The problem at this site is how to cover a greasy, aromatic surface that is edged with polar groups. Tyrosine and phenylalanine side chains offer broad faces for a binder to lie against, while histidine, glutamate, glutamine and asparagine sit among them and make poorly matched polar or charged groups costly. The target is a nuclear transport factor 2 family protein from Bacteroidota, possibly one domain of it. The binder is a nanobody, a single antibody domain that reaches its target mainly through three loops, CDR1, CDR2 and CDR3.

Target sequence: MIKLKRSYINCFAVVMLIFLARCQPAADEPSYNAQNDQAAVQAILSVLDDNDASLDRKLEIWVDDLVHMAPGYPANTDKDALRRHLEEQKTYGYSDMRHEIIELDSYPDLVLMRGRVIGTFYPANQNAPVAFRTNNLFVFRRLEDNSLKIWKVIFNQSGK

Starting nanobody: DVQLQASGGGSVQAGGSLRLSCVASQNVSSFFAVGWYRQVPGSQRERVALIYWIFNIYAGSVEGRFTISRDNAKNSIYLQMNNLKPEDSAVYYCRADRGESYWGQGTQVTVSS

Predicted starting complex, target first:
Amino acid sequence: MIKLKRSYINCFAVVMLIFLARCQPAADEPSYNAQNDQAAVQAILSVLDDNDASLDRKLEIWVDDLVHMAPGYPANTDKDALRRHLEEQKTYGYSDMRHEIIELDSYPDLVLMRGRVIGTFYPANQNAPVAFRTNNLFVFRRLEDNSLKIWKVIFNQSGK
Amino acid sequence: DVQLQASGGGSVQAGGSLRLSCVASQNVSSFFAVGWYRQVPGSQRERVALIYWIFNIYAGSVEGRFTISRDNAKNSIYLQMNNLKPEDSAVYYCRADRGESYWGQGTQVTVSS
Repeated sequence: MIKLKRSYINCFAVVMLIFLARCQPAADEPSYNAQNDQAAVQAILSVLDDNDASLDRKLEIWVDDLVHMAPGYPANTDKDALRRHLEEQKTYGYSDMRHEIIELDSYPDLVLMRGRVIGTFYPANQNAPVAFRTNNLFVFRRLEDNSLKIWKVIFNQSGK
Repeated sequence: DVQLQASGGGSVQAGGSLRLSCVASQNVSSFFAVGWYRQVPGSQRERVALIYWIFNIYAGSVEGRFTISRDNAKNSIYLQMNNLKPEDSAVYYCRADRGESYWGQGTQVTVSS
């Protein structure tokens, strides 16, 4: 009798002959869809917008081979570089900001998101707050468990 | 290895203007932030103006009178000081940040009443 490898079948309909009669595996259904991806992306963006989140938590939402392209700065291409960038930012003040999803496109291995930031920067040293806006393009990697992490981001200052 | 040379100080009557310049030995666009500080004897150095990312940030005492700018092609940072007051008299220092902070030598500004 031959054993077939990797087999899943509905054996109960087959009776008794052999449980070798196979339960054919159900084809794996895609475990992602645009609605779930929008919710997952929104959760990640909420971590970016949370001034109370630790630096470790803000870095955890990225993959290790990240690319972070902030206007006016060299690209950060690993978590150590991004950590240093975020640490230096904190010395100048803090931002109160909100990421908005404008478009979101889901694929088997990634999610593309065009977004916008509306924010206010509160400088250290008693300077007046400054409003700002950016256009953002995010690429999220889909991991094996279908969770998302930020892979690449680029943004620029937008007009009104 | 990063050198900043500040110039443009001098004496002026109240209500006058001066323009400070700071030339960097490296590409100004490579710094995380650039700015101007000032110090009177016996006091701590205070930040007067800063360019950080897309923001120009000023001390409240100079807002509306001073303007910071940079010219990347000339590797230069400027402070235009208008409507000067005697309390603006100080030694002015340029500063550039990139992980570490780099300081220029001071240039004296004296505003007489």

Numbering runs sequentially along each chain as shown, not by an antibody scheme. Structures and outcomes alike are computed, not measured: each reported effect rests on how a structure prediction model rates the interface.

In the starting model, CDR1 and CDR3 meet the target around Tyr73, His85, Glu88, Gln89 and Tyr92. CDR2 runs over the strands, near Phe121, Pro123, Phe132 and Phe155. Each trial below swaps two binder residues and compares the result with the reference, the best design so far.

## Trial 1: Phe32→Val + Ala33→Tyr

Both swaps are in CDR1 of the binder. Phe32 lies against target Tyr73, His85, Glu88, Gln89 and Tyr92, and its backbone hydrogen-bonds to Tyr73. Ala33 touches Tyr92.

Predicted binding is far weaker, and the reference stays as it was. The model no longer places either new residue reliably, so no new contacts can be read. Perhaps valine is too small to replace the phenyl ring while tyrosine crowds its neighbor, but the pair cannot separate the two effects.

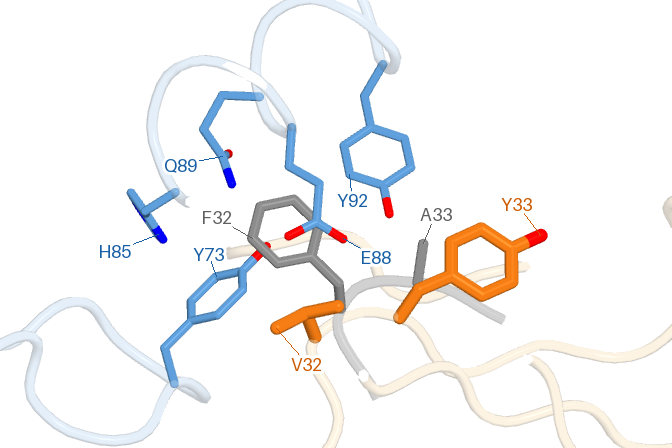
Close-up of Phe32→Val and Ala33→Tyr, old side chains gray and new ones orange, with target residues Tyr73, His85, Glu88, Gln89 and Tyr92 in blue. In every panel, a dashed line is a polar contact in that particular model; the description keeps to bonds found in a majority of the models.

## Trial 2: Phe55→Met + Ile57→Phe

These swaps are in CDR2. Phe55 sits against Phe121, Val130 and Phe132 of the target; Ile57 covers Phe121, Pro123 and Asn127.

The model expects far weaker binding, so the reference is kept. Neither residue has a dependable position in the new model. All the side chains involved are hydrophobic, so a change in shape or size may matter more here than greasiness.

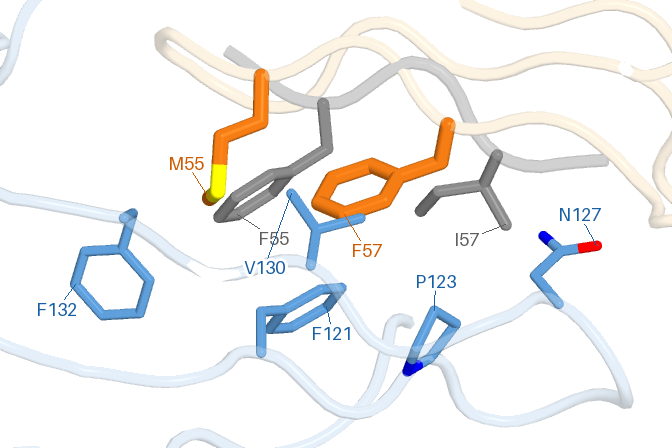
Close-up of Phe55→Met and Ile57→Phe with target residues Phe121, Pro123, Asn127, Val130 and Phe132.

## Trial 3: Ala33→Gly + Trp53→Gly

Ala33, in CDR1, touches Tyr92. Trp53, in CDR2, does much more: its side chain hydrogen-bonds to the backbone of Pro71 and lies against Pro71, Tyr73, Phe132, Thr134 and Phe155, while its own backbone hydrogen-bonds to Tyr73.

This time predicted binding is stronger, and the double swap becomes the new reference. Gly33 is only marginally in contact with Tyr92, and Gly53 keeps just the backbone bond to Tyr73. The listed contacts do not explain the gain, since they mostly shrink, and the two swaps were not tested apart.

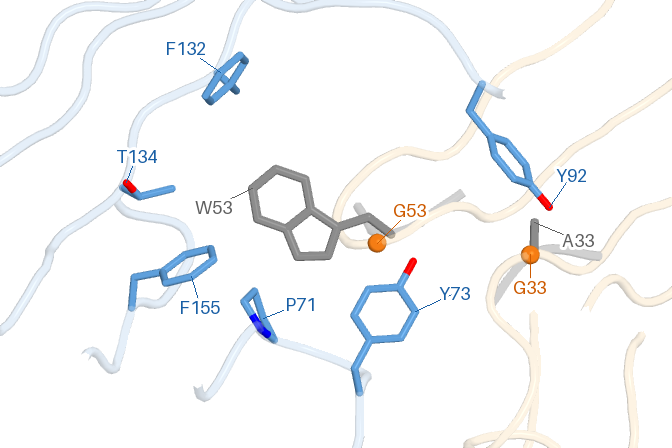
Close-up of Ala33→Gly and Trp53→Gly with target residues Pro71, Tyr73, Tyr92, Phe132, Thr134 and Phe155.

## Trial 4: Phe32→Val + Tyr52→Leu

Phe32 still holds its five-residue patch and its backbone bond to Tyr73. Tyr52, in CDR2, lies against Gln89, Tyr92 and Phe121 of the target.

The prediction is for far weaker binding; the reference does not change. Val32 keeps the backbone bond but reaches only Glu88 and Gln89, and Leu52 retains Tyr92 and Phe121 while losing Gln89. A likely reason is that two aromatic rings have been exchanged for smaller aliphatic chains on an aromatic surface.

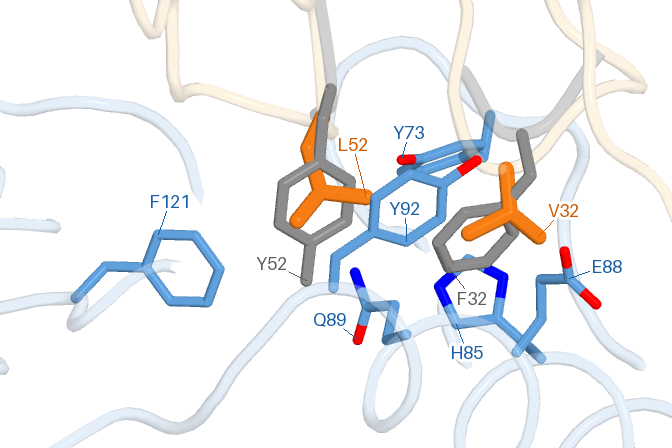
Close-up of Phe32→Val and Tyr52→Leu with target residues Tyr73, His85, Glu88, Gln89, Tyr92 and Phe121.

## Trial 5: Phe32→Tyr + Ile57→Gly

The first swap adds a hydroxyl to the ring that touches Tyr73, His85, Glu88, Gln89 and Tyr92. The second removes the whole side chain that covers Phe121, Pro123 and Asn127.

Far weaker binding is predicted, and the reference stands. The model offers no trustworthy placement for either residue. Loss of the hydrophobic side chain at 57 may contribute, though the tyrosine could be equally to blame.

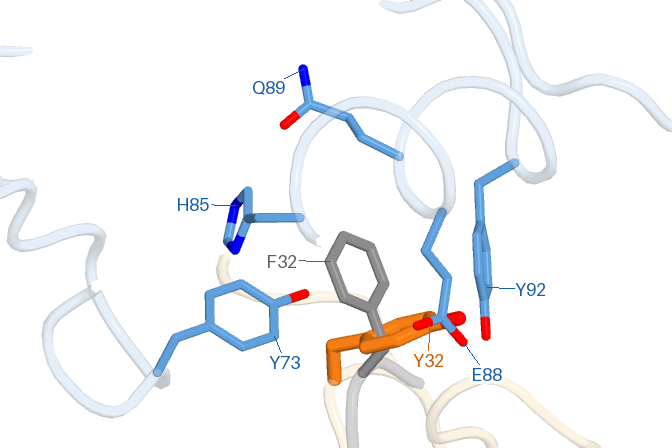
Close-up of Phe32→Tyr, the variant laid onto the earlier design's pose, with target residues Tyr73, His85, Glu88, Gln89 and Tyr92.

## Trial 6: Gly33→Tyr + Tyr52→Arg

Gly33 makes only slight contact with Tyr92. Tyr52 rests on Gln89, Tyr92 and Phe121.

Once more the computed binding is far weaker, leaving the reference in place. The contacts of the new residues cannot be read with any confidence. One plausible cause is the bulk of tyrosine where glycine had been, but a charged arginine in place of an aromatic ring arrived with it.

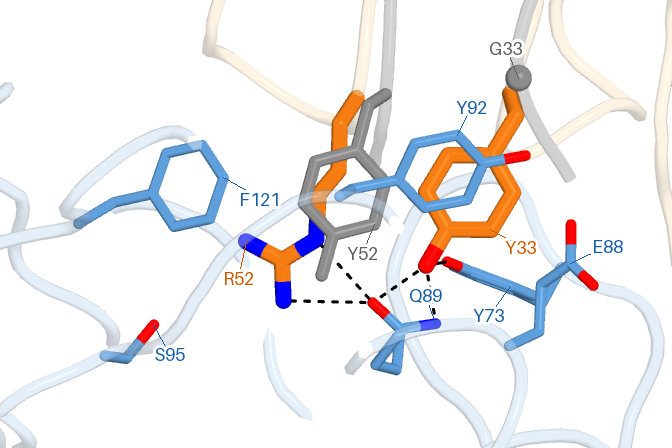
Close-up of Gly33→Tyr and Tyr52→Arg with target residues Tyr73, Glu88, Gln89, Tyr92, Ser95 and Phe121.

## Trial 7: Leu50→Phe + Ile57→Val

Both CDR2 swaps exchange one hydrophobic side chain for another. Leu50 lies against Tyr92, and Ile57 covers Phe121, Pro123 and Asn127.

Predicted binding is essentially unchanged, and the reference is retained. Phe50 still meets Tyr92. Val57 holds Pro123 and Asn127 but gives up Phe121. The simplest inference is that these modest changes preserve enough of the hydrophobic cover.

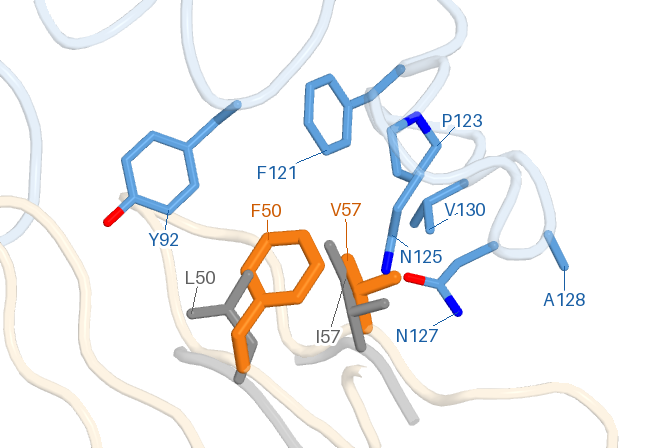
Close-up of Leu50→Phe and Ile57→Val with target residues Tyr92, Phe121, Pro123, Asn125, Asn127, Ala128 and Val130.

## Trial 8: Phe32→Tyr + Gly53→Ala

Phe32 has the same broad contacts as before. Gly53 contributes only its backbone hydrogen bond to Tyr73.

Binding is predicted to be weaker, though not drastically so, and the reference carries on. Tyr32 keeps the backbone bond and its contact with Tyr73, His85 and Glu88, but loses Gln89 and Tyr92. Ala53 keeps its backbone bond and adds nothing. Elsewhere, framework residue Arg47 of the binder no longer touches target Asn125. The tyrosine's added polar group may suit this patch less well than a plain phenyl ring.

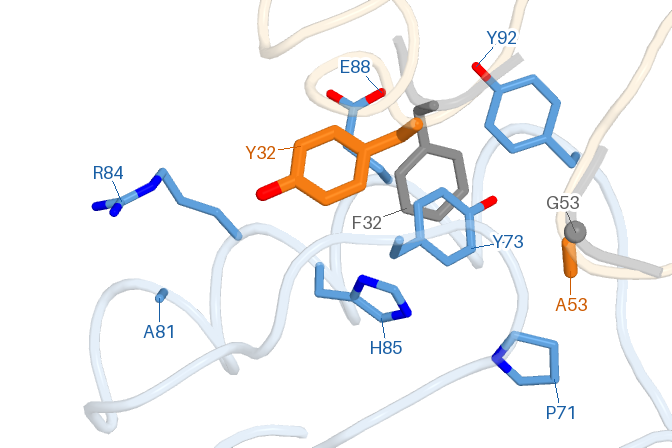
Close-up of Phe32→Tyr and Gly53→Ala with target residues Pro71, Tyr73, Ala81, Arg84, His85, Glu88 and Tyr92.

## Trial 9: Tyr52→Gln + Asp97→Ser

Tyr52 covers Gln89, Tyr92 and Phe121. Asp97, in CDR3, both hydrogen-bonds to Tyr92 and lies against it.

The result is far weaker predicted binding, with no change of reference. Gln52 gains a hydrogen bond to Tyr73 yet touches only Tyr92 otherwise. Ser97 hydrogen-bonds to Glu88 and Tyr92 but no longer packs against the tyrosine. Extra hydrogen bonds probably do not repay the lost surface cover.

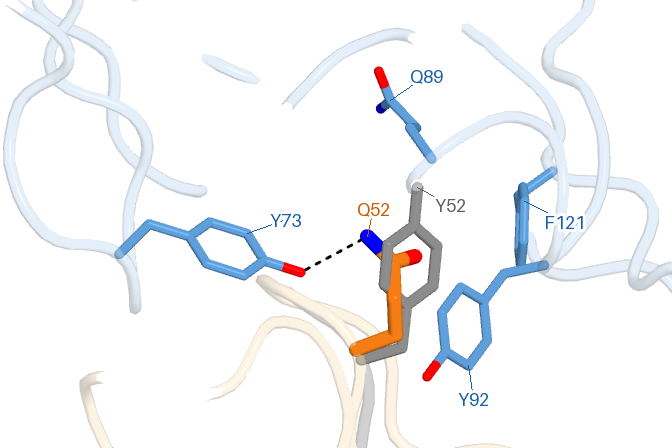
Close-up of Tyr52→Gln with target residues Tyr73, Gln89, Tyr92 and Phe121.

## Trial 10: Tyr52→Phe + Gly53→Ile

The first swap keeps the ring that covers Gln89, Tyr92 and Phe121 but removes its hydroxyl. The second puts a branched hydrophobic side chain where glycine offers only a backbone bond to Tyr73.

Predicted binding is stronger, so this pair joins the two glycine swaps of trial 3, with Ile53 now replacing Gly53, to form the new reference. Phe52 stays on Tyr92 and Phe121 but lets go of Gln89. Ile53 keeps the backbone bond and now covers Tyr73, Gln89 and Phe155. That added hydrophobic contact is a reasonable explanation, though the share due to Phe52 is unknown.

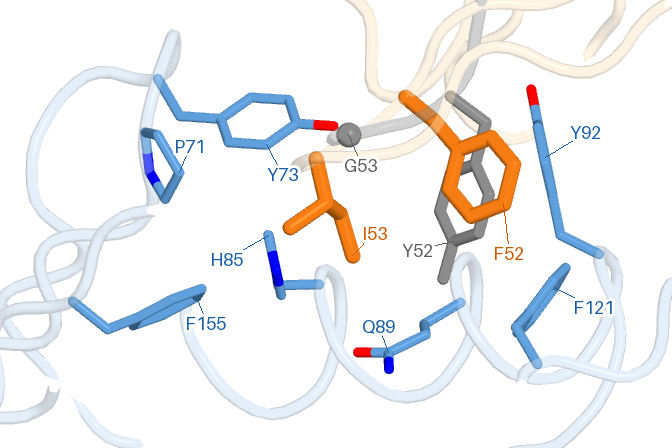
Close-up of Tyr52→Phe and Gly53→Ile with target residues Pro71, Tyr73, His85, Gln89, Tyr92, Phe121 and Phe155.

## Trial 11: Phe32→Tyr + Ile54→Asp

Phe32 keeps its established contacts. Ile54, in CDR2, lies against Phe132 and Gln157 of the target.

Far weaker binding is the prediction, and the reference holds. Neither new side chain is placed reliably. A negative charge is a poor substitute for a hydrophobic group beside Phe132, which may explain part of the loss.

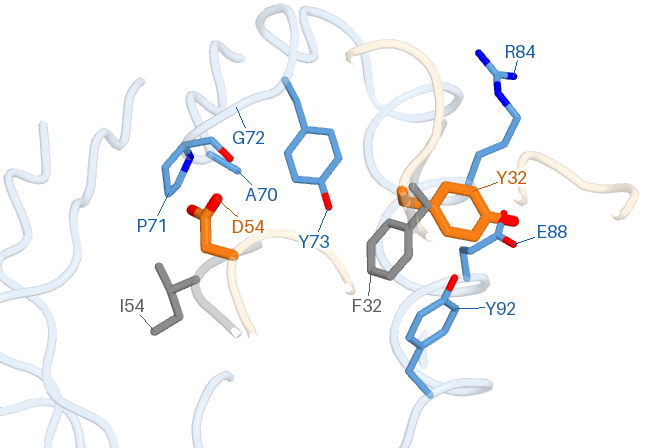
Close-up of Phe32→Tyr and Ile54→Asp, the variant laid onto the earlier design's pose, with target residues Ala70, Pro71, Gly72, Tyr73, Arg84, Glu88 and Tyr92.

## Trial 12: Gly33→Ser + Phe52→Leu

Gly33 grazes Tyr92, while Phe52 covers Tyr92 and Phe121.

The model again predicts far weaker binding; the reference is untouched. It settles on no clear position for either residue. Losing the aromatic ring at 52 is one likely cause, but the small polar serine cannot be cleared.

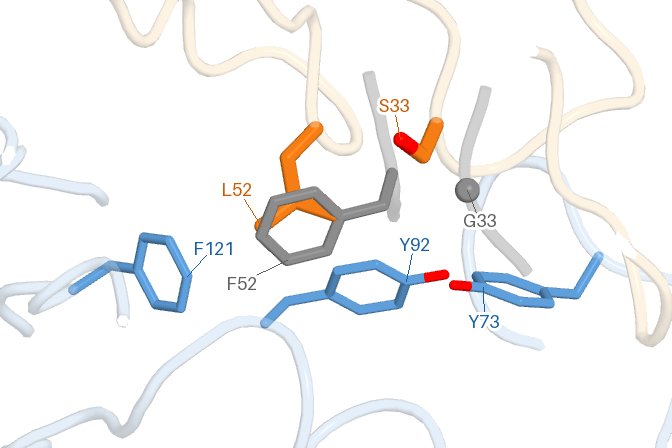
Close-up of Gly33→Ser and Phe52→Leu with target residues Tyr73, Tyr92 and Phe121.

## Trial 13: Phe32→Ile + Gly99→Arg

Phe32 makes the contacts already described. Gly99, in CDR3, forms a backbone hydrogen bond to Glu88.

Predicted binding drops to far weaker, and the reference remains. Ile32 keeps the backbone bond and all its neighbors except Gln89, which Phe52 now touches. Arg99 loses the bond to Glu88 and sits close to target Arg84. Repulsion between these like charges is a plausible reason.

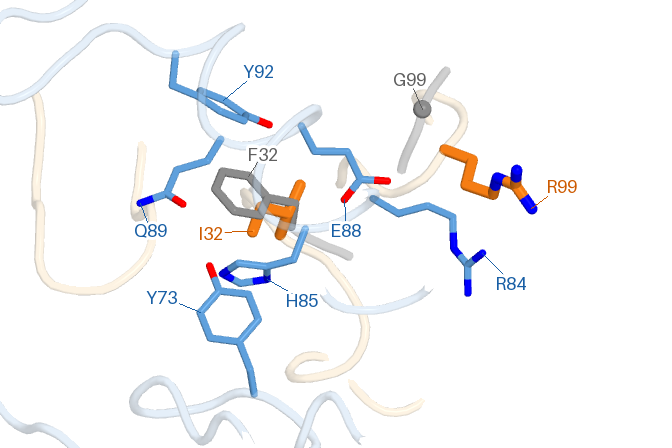
Close-up of Phe32→Ile and Gly99→Arg with target residues Tyr73, Arg84, His85, Glu88, Gln89 and Tyr92.

## Trial 14: Val28→Ile + Ser29→Pro

These two sit at the start of CDR1. Val28 has no lasting contact with the target, and Ser29 only skims Gly72, Tyr73 and Pro74.

Predicted binding is about the same, and the reference is kept. Ile28 remains out of contact and Pro29 skims the same three residues, so the interface probably has little at stake here.

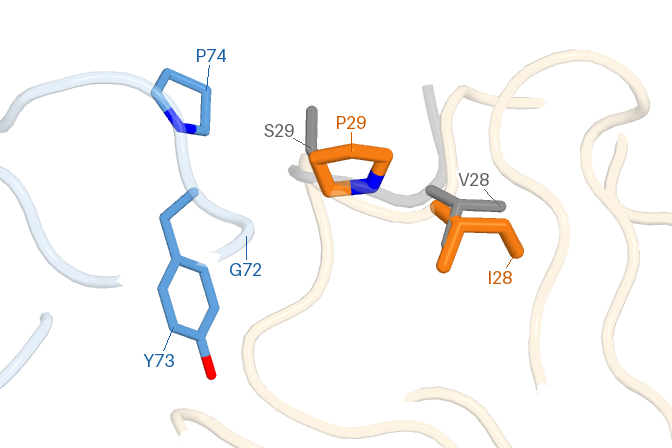
Close-up of Val28→Ile and Ser29→Pro with target residues Gly72, Tyr73 and Pro74.

## Trial 15: Leu50→Tyr + Phe52→Leu

Leu50 lies against Tyr92. Phe52 shares that tyrosine and also covers Phe121.

Binding is expected to be far weaker, so the reference stays. The new residues have no well-defined contacts. Moving the aromatic ring from 52 to 50 apparently does not compensate for its loss.

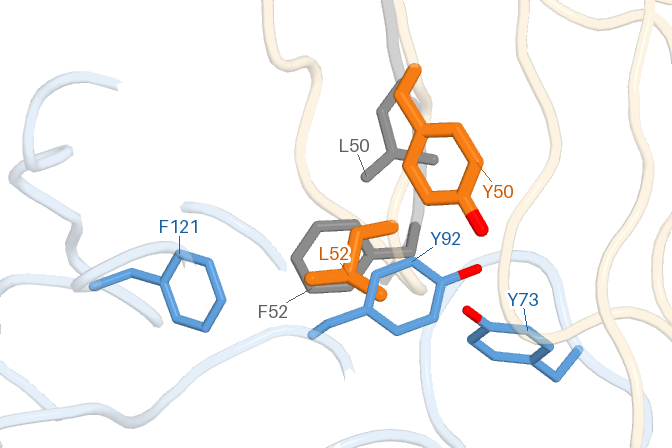
Close-up of Leu50→Tyr and Phe52→Leu, the variant laid onto the earlier design's pose, with target residues Tyr73, Tyr92 and Phe121.

## Trial 16: Leu50→Tyr + Asp97→Val

Leu50 covers Tyr92, and Asp97 both hydrogen-bonds to that residue and lies against it.

Far weaker binding is predicted, and the reference is not replaced. Tyr50 still meets Tyr92, whereas Val97 has only marginal contact with Glu88 and Tyr92. Valine's side chain cannot hydrogen-bond, which may account for much of the loss.

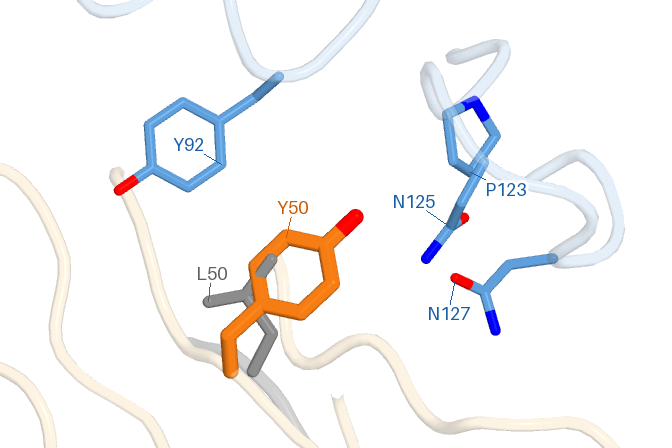
Close-up of Leu50→Tyr with target residues Tyr92, Pro123, Asn125 and Asn127.

## What this target wants from a binder

The best design is the reference set in trial 10. It differs from the start by Ala33→Gly, Tyr52→Phe and Trp53→Ile, and its predicted binding is far stronger, with moderate confidence in the modelled interface.

Final nanobody: DVQLQASGGGSVQAGGSLRLSCVASQNVSSFFGVGWYRQVPGSQRERVALIFIIFNIYAGSVEGRFTISRDNAKNSIYLQMNNLKPEDSAVYYCRADRGESYWGQGTQVTVSS

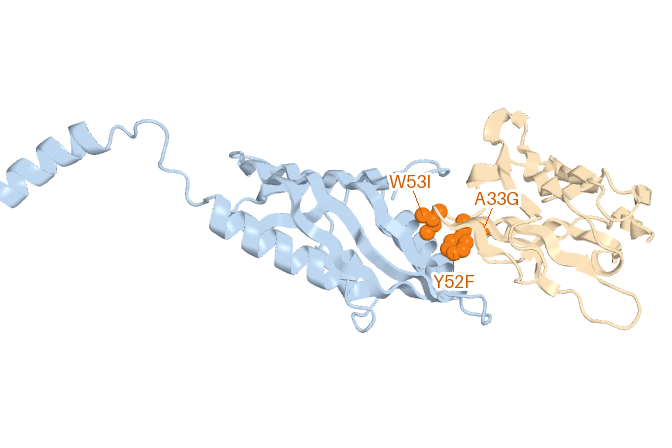
The whole final complex, target pale blue and nanobody pale orange, with the side chains that differ from the start shown as orange spheres.

The predictions favor a hydrophobic, partly aromatic surface, held in place by a few polar contacts. At 32, phenylalanine is the choice to keep: valine, isoleucine and tyrosine appear only in weaker pairs. At 52 an aromatic side chain looks important, with phenylalanine in the best design and leucine, glutamine and arginine all in far weaker ones. Position 53 accepts isoleucine, which covers Tyr73, Gln89 and Phe155; glycine also served in an improved pair, so filling this spot is helpful rather than essential.

Position 33 seems to want very little side chain, since tyrosine and serine both accompany large losses. Leucine suits 50; phenylalanine is tolerated there, but tyrosine appears only in far weaker pairs. At 57, isoleucine or valine is favored over glycine or phenylalanine. Ile54 and Phe55 are best left hydrophobic, with aspartate and methionine the respective swaps to avoid.

In CDR3, Asp97 both bonds to and covers Tyr92, and neither serine nor valine replaces it well. Gly99 should stay small and uncharged, because arginine there comes near target Arg84. Arg47 and Tyr58 hydrogen-bond to the asparagines at the edge, the latter through its backbone, but neither was varied. Positions 28 and 29 look permissive.

Because every trial changed two residues, these single-position lessons are inferences, and swaps tested one at a time would sharpen them.